# Nanobody mutants against a DUF427 domain-containing protein

The target is a bacterial DUF427 domain-containing protein: MPQSPTAQVSIRHYHGTVTVRFIDAVLASTSHALSVRDDSTREEQVFIPFGDIYFEFLERSVSAEACPVKGEATLWTVRAMGRSVPDTMRSYGQNEASGPLREYGLFDPRKVSVELTPADAPAT

The starting nanobody, numbered sequentially along its chain: DVQLVESGGGLVQAGGSLRVSCAASGRTSSYPVMGWFRQAPGKEREFVAAILWNVDSTYYADSVKGRFTISRDSAKNTVYLQMNSLKPEDTAVYYCAAARNLRRFIDQSIDEIDYWGQGTQVTVSS

Computed backbone of the complex, before any changes:
């Protein structure tokens, strides 16, 4: 009998710069991102702190997405370069149960460019 | 362009309360972070509180947590700072500020703040 998977996630600081772009618009740029890894699937996602997001390019959706594990997520539409791309970022900033991901945003890399630039090796 | 106009400053006794307001006009949609800095005589301008319009998330300096509340009225494009349990060390000129991201408030990157109001004096007497 298959058992319900128990999600195991590792959360660590991402050491490097994360830049999010839509066409020529920079939506976010941070050296304070979190890397969240699902240990069962080995999927890794970078979460960007609200402080490093340019919210002038984001419009809050009127609908919300329920998540049994993380609680309610707010969905965001990217509006930039004369275009509108719905459901492009998720945030959990109003859900205290999310803990370490509170007030972080997760961009969909299929809809926007998410560039990871690892920190250089220590200077010699 | 954005214009910020503060109001509501004044003289208040220690332990009292005061509410200051900042009305924003112009193209405010490009500057979703608004908040307050303050500057006491002889000191650097310091961060007090900020609100991110789209999320209504609020952020506070440690020195004011639990005593000050920032809020907004989106219909009026106005941000409020409710200051309770005021102390003489809260005496300062309170400046409204607007910026493109919150980091500029938290890191007190004063030179990177996009717009400032002219300030409103708050004086807390012993």
């Amino acid at each position: 009998m298959p058992q319900s998977p128990t999600a195991q996630v590792s959360i660590r600081h991402y050491h490097g710069t994360v830049t999010v772009r839509f066409i020529d618009a920079v939506l976010a740029s941070t050296s304070h991102a979190l890397s969240v890894r699902d240990d069962s699937t080995r999927e890794e996602q970078v979460f960007i702190p609200f402080g490093d997001i340019y919210f002038e390019f984001l419009e809050r959706s009127v609908s919300a997405e329920a998540c049994p594990v993380k609680g309610e997520a707010t969905l965001w539409t990217v509006r930039a370069m004369g275009r509108s791309v719905p459901d492009t970022m998720r945030s959990y900033g109003q859900n205290e149960a999310s803990g370490p991901l509170r007030e972080y945003g997760l961009f969909d890399p299929r809809k926007v460019s998410v560039e990871l630039t690892p920190a250089d090796a220590p200077a010699t | 362009d954005v214009q910020l106009v503060e109001s509501g400053g004044g003289l208040v006794q220690a332990g009292g309360s005061l509410r200051v307001s900042c009305a924003a006009s112009g193209r405010t949609s490009s500057y979703p972070v608004m908040g307050w800095f303050r500057q006491a005589p002889g000191k650097e301008r310091e961060f007090v509180a900020a609100i991110l319009w789209n999320v209504d998330s609020t952020y506070y300096a440690d020195s004011v947590k639990g005593r000050f509340t920032i809020s907004r009225d989106s219909a009026k494009n106005t941000v409020y700072l409710q200051m309770n349990s005021l102390k003489p060390e809260d005496t300062a000129v309170y400046y409204c500020a607007a910026a493109r991201n919150l980091r500029r408030f938290i890191d007190q990157s004063i030179d990177e703040i996009d717009y400032w109001g002219q300030g409103t004096q708050v004086t807390v007497s012993s």

All structures and outcomes here are computed predictions, not laboratory measurements.

1. V55→Y/S57→F alters CDR2 of the starting nanobody, the first parent. V55 lies against target F50, F55 and W76, and S57 hydrogen-bonds to target E103. Predicted binding is essentially unchanged, and the parent is kept. The tyrosine meets target F55, R60 and W76 and hydrogen-bonds to the L58 backbone, while the phenylalanine takes over F50. These gains may be offset by losing the E103 bond and the contacts of nanobody N54 with target F55 and W76.

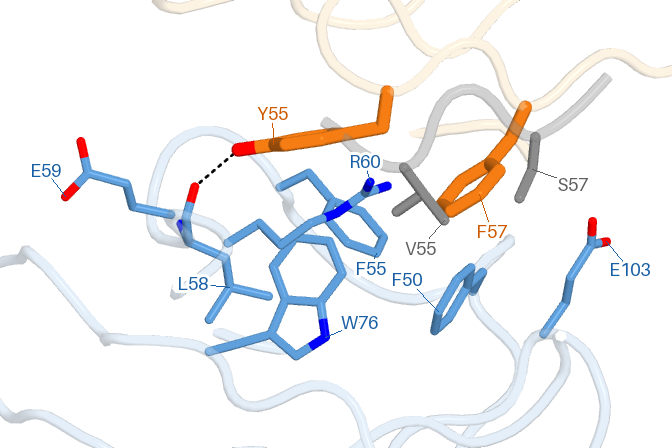
V55→Y/S57→F near target F50, F55, L58, R60, W76 and E103, with old side chains gray, new ones orange and target residues blue. These views use one predicted model apiece and draw its polar contacts as dashes; the discussion ignores those that don't recur across predictions.

2. S57→M/R100→K replaces the same serine along with a CDR3 arginine that rests on target Y54 and forms a salt bridge with E56. This mutant outperforms the parent in silico and succeeds it. The methionine gives up the hydrogen bond but lies against target F50 and E103, and the lysine retains the arginine's contacts. Added nonpolar contact with F50 is a plausible cause, although neither mutation is tested alone.

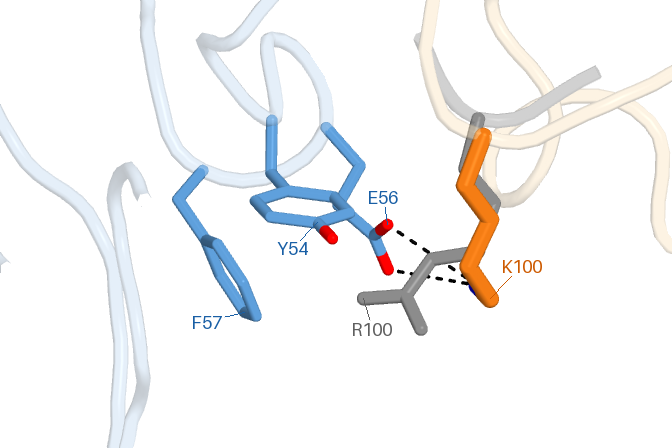
R100→K beside target Y54 and E56.

3. M57→R/N101→G changes the methionine at target F50 and E103, and a CDR3 asparagine that touches and hydrogen-bonds to target Y54. The mutant is predicted to bind more weakly and is dropped. The arginine reaches E103 without forming a salt bridge and leaves F50, while the glycine only grazes Y54. Nanobody L102 also loses its backbone hydrogen bond to target G51. Either mutation could be responsible, since each gives up contact with an aromatic ring.

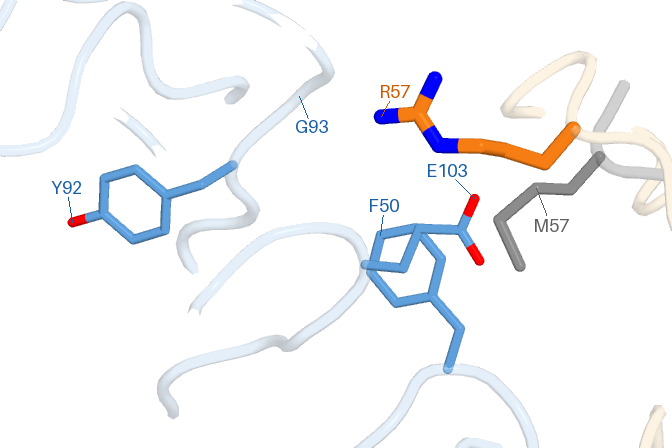
M57→R near target F50 and E103.

4. In P32→E/L102→I, the CDR1 proline sits against target F55, and the CDR3 leucine touches target G51 and shares a backbone hydrogen bond with it. Predicted binding is sharply reduced, so the parent stays. The mutant cannot be placed reliably on the target. A charge beside a phenyl ring, or branching close to a bonded backbone, might be the trouble, but the effects cannot be separated.

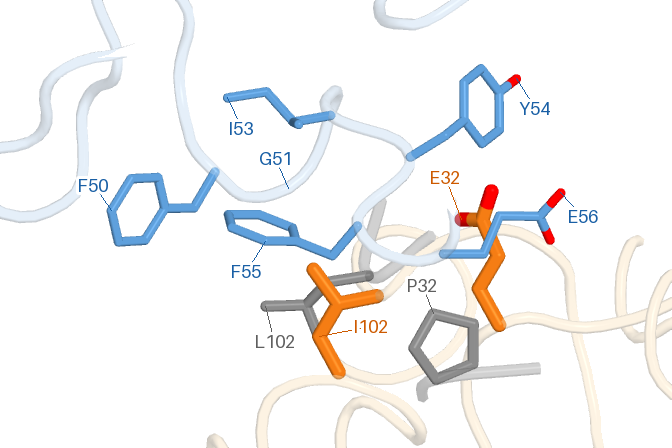
P32→E/L102→I among target F50, G51, Y54, F55 and E56.

5. S30→Y enlarges a CDR1 serine that just brushes target E56. The mutant underperforms badly in silico and is discarded. No dependable binding geometry emerges. With so little contact to lose, the problem may be that the ring crowds the interface or disturbs the loop.

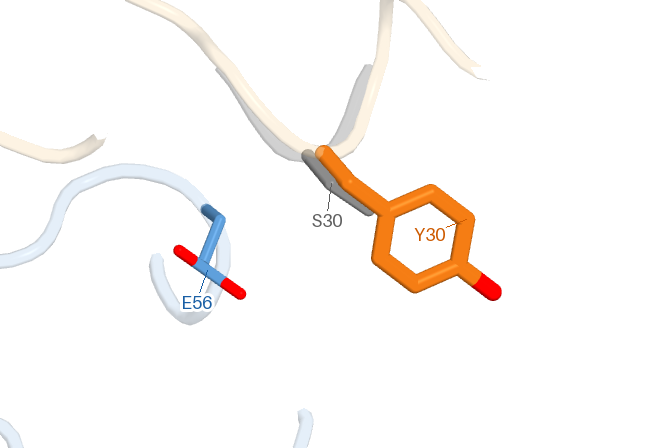
S30→Y near target E56.

6. V55→L lengthens the CDR2 valine, which in the current parent contacts target W76. Predicted binding is reduced, and the valine is retained. The leucine touches target F50 and F55 as well as W76, so the contacts do not explain the decline. Reaching more aromatic residues need not mean fitting them better.

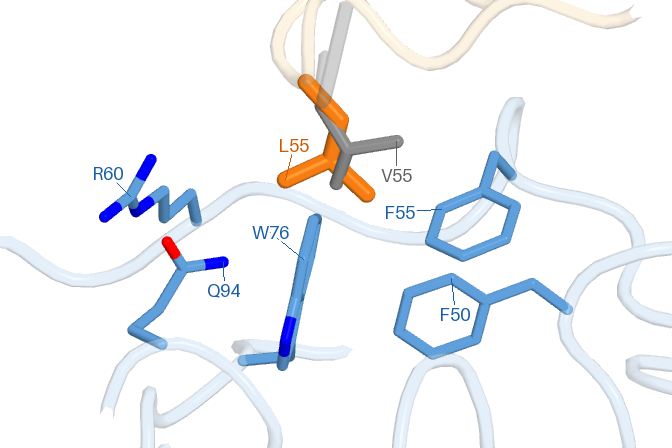
V55→L among target F50, F55 and W76.

7. R103→L replaces a CDR3 arginine that lies against target H32 and D52, forms a salt bridge with D52 and bonds backbone to backbone with G51. The mutant is predicted to bind far more weakly and is not kept. Its position on the target is uncertain. Leucine cannot pair with a carboxylate, which suggests that the salt bridge helps anchor the loop.

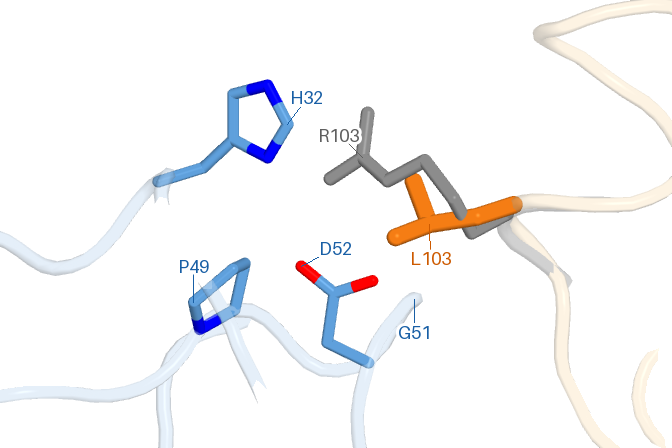
R103→L, superimposed on the parent's pose, with target H32, P49, G51 and D52.

8. N101→R exchanges the asparagine that touches and hydrogen-bonds to target Y54. Predicted binding improves, making this the new parent. The arginine preserves both interactions, adds a salt bridge to target D52 and hydrogen-bonds to the backbone of target S29. Elsewhere, nanobody N54 gains a hydrogen bond to the target F55 backbone, while nanobody Y59 and L102 lose theirs to E103 and G51. The wider reach across D52 and Y54 may account for the gain.

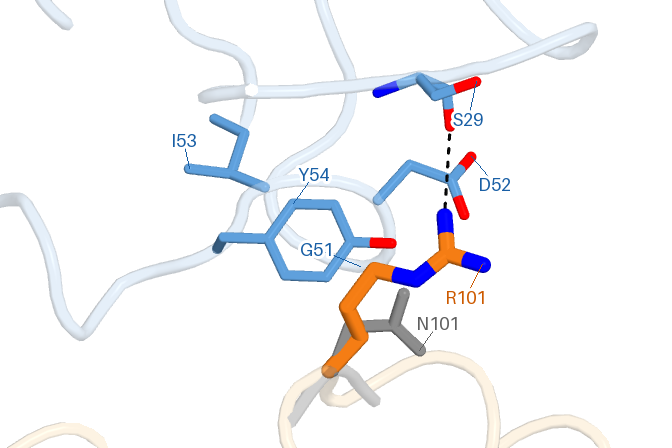
N101→R with target S29, D52 and Y54.

9. P32→L/L102→N alters the proline, now against target F55 and E56, and the leucine over target G51. In silico the mutant underperforms by a wide margin, leaving the parent in place. No convincing complex is obtained. The proline's rigidity or the leucine's nonpolar surface may be needed, but changing both leaves open which.

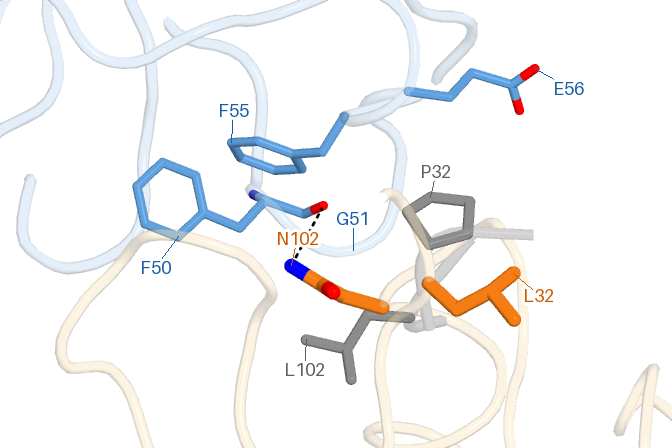
P32→L/L102→N near target F50, G51, F55 and E56.

10. L52→S shortens a CDR2 leucine that rests against target F55. Predicted binding falls steeply, and the leucine stays. The serine makes no lasting contact with the target, and nanobody Y59 and L102 lose their contacts with target E103 and G51. Nonpolar cover for F55 therefore seems to steady other parts of the interface too.

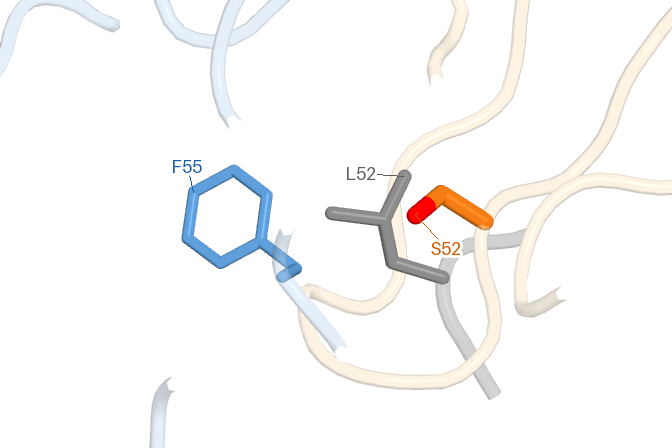
L52→S beside target F55.

11. R103→P replaces the arginine bonded to target D52 through its side chain and to G51 through its backbone. Much weaker binding is predicted, and the parent is retained. The mutant finds no well-defined placement. Proline lacks both a positive charge and a backbone NH, and it restricts the loop, so it could undermine both interactions.

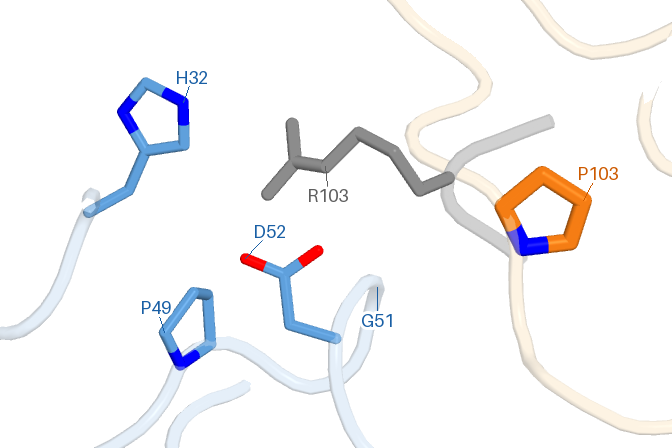
R103→P near target H32, P49, G51 and D52.

12. R103→Y puts an aromatic ring in place of that arginine, the partner of target D52 and G51. This mutant greatly underperforms in silico and is set aside. The tyrosine keeps the backbone hydrogen bond and lies against target P49, G51 and D52, but the salt bridge is gone. Loss of the charge, common to the leucine, proline and tyrosine mutants, is the simplest explanation.

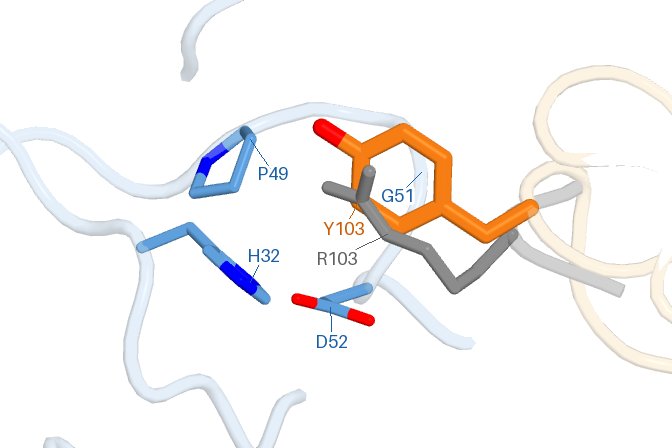
R103→Y with target H32, P49, G51 and D52.

13. R101→L replaces the arginine that spans target D52 and Y54, with a salt bridge to D52 and hydrogen bonds to Y54 and the S29 backbone. The mutant is predicted to bind more tightly and becomes the parent. The leucine gives up those polar bonds and settles against target D52, I53 and Y54. A close nonpolar fit is apparently worth more here, perhaps because exposed polar bonds must compete with water.

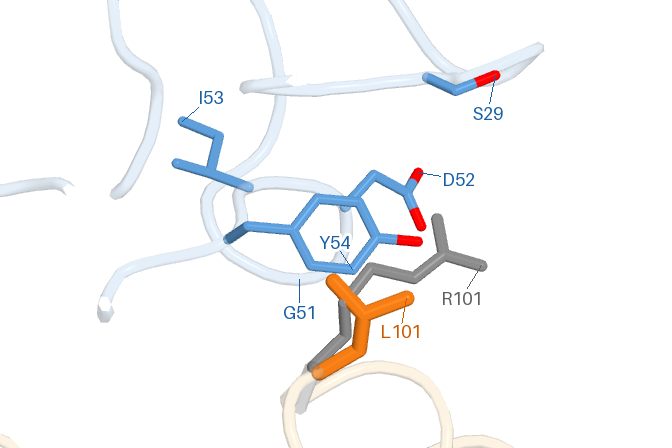
R101→L with target S29, D52, I53 and Y54.

14. L101→F substitutes a ring for the leucine lying across target D52, I53 and Y54. Predicted binding is greatly reduced, so the leucine remains. The mutant's binding mode is unresolved. A broad, rigid ring may not fit a space that accepts leucine or a flexible arginine.

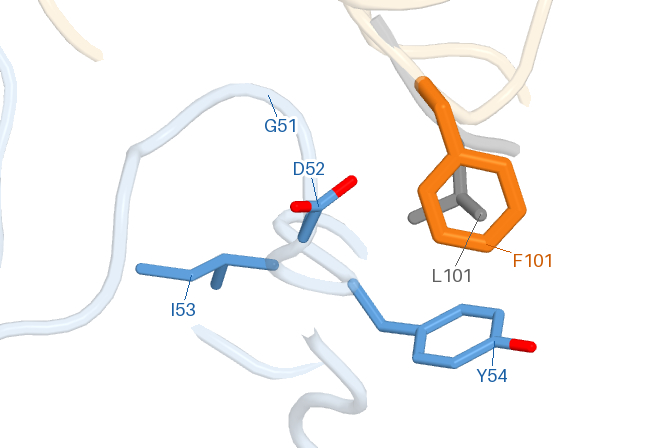
L101→F beside target D52, I53 and Y54.

15. S30→P/L101→I changes the serine skimming target E56 and the leucine on target D52, I53 and Y54. The mutant performs about as well as the parent in silico and does not displace it. The proline has no persistent target contact, and the isoleucine touches only Y54. Nanobody K100 loses its salt bridge to target E56 and nanobody P32 leaves target F55. Meanwhile nanobody V55 reaches F55 and L102 regains its backbone bond to target G51, so the shifts may roughly cancel.

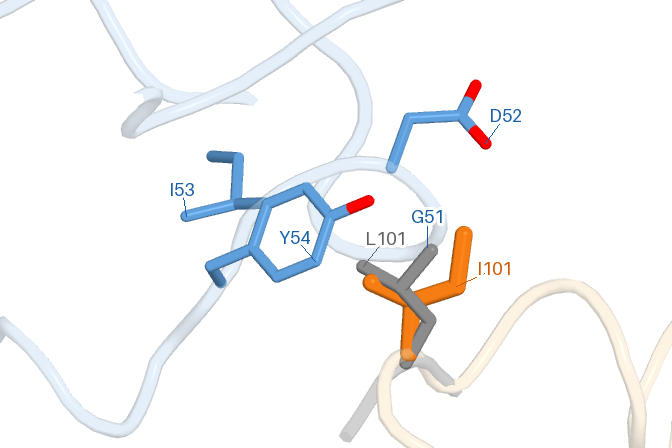
L101→I beside target D52, I53 and Y54.

16. L101→M puts an unbranched side chain in place of the leucine at target D52, I53 and Y54. The mutant is predicted to bind much more weakly and is not carried forward. The methionine keeps D52 and Y54 but misses I53, and nanobody R103 loses some contact with target G51. Shape may matter more than hydrophobicity alone. Still, the contacts do not account for so large a drop, since the isoleucine mutant also misses I53.

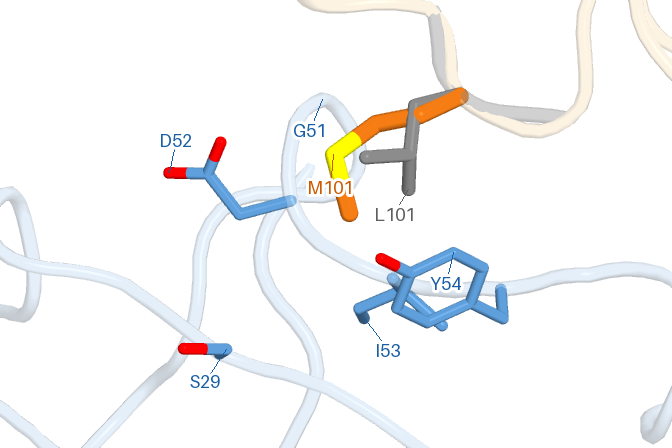
L101→M with target D52, I53 and Y54.

17. S30→A removes the hydroxyl from the serine at the fringe of target E56. Predicted binding is unchanged, and the parent stands. The alanine makes the same glancing contact, which suggests that the hydroxyl contributes little.

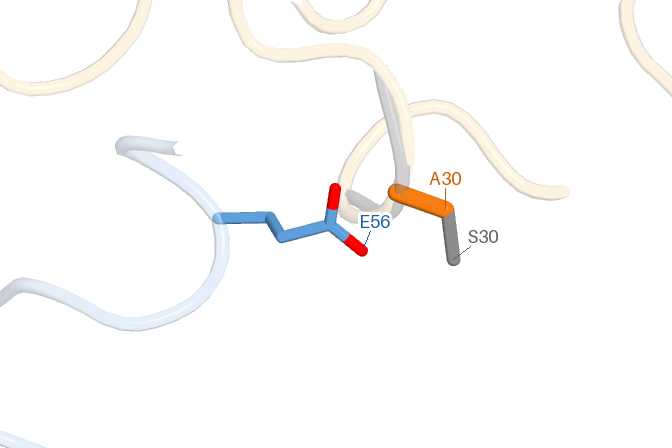
S30→A near target E56.

The best design is mutant 13, which carries S57→M/R100→K/N101→L relative to the start. It is predicted to bind far more tightly than the starting nanobody, with a confidently modelled interface.

Its sequence: DVQLVESGGGLVQAGGSLRVSCAASGRTSSYPVMGWFRQAPGKEREFVAAILWNVDMTYYADSVKGRFTISRDSAKNTVYLQMNSLKPEDTAVYYCAAAKLLRRFIDQSIDEIDYWGQGTQVTVSS

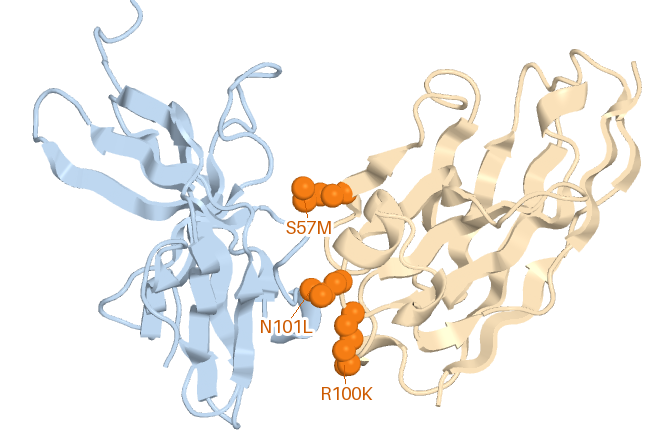
The final complex, with the target pale blue, the nanobody pale orange and the side chains that differ from the start as orange spheres.

The predictions favor a binder that covers the target's aromatic residues with well-fitted nonpolar side chains and meets its acidic ones with positive charges. In CDR3, nanobody R103 pairs with target D52 and bonds to the G51 backbone, and K100 pairs with target E56, though arginine makes that bridge too. Position 101 does best with leucine across target D52, I53 and Y54, with isoleucine comparable in a double mutant. In CDR2, L52 covers target F55, V55 meets W76, M57 meets F50 and Y59 lies against E103. Nanobody P32, at target F55, and L102, at target G51, are best left alone, although they are only tested together.

The predictions argue against uncharged residues at nanobody position 103, a small polar residue at 52, phenylalanine or methionine at 101, and leucine at 55. Position 30 accepts small side chains but not tyrosine. On this surface, extra contacts or polar bonds do not by themselves improve predicted binding.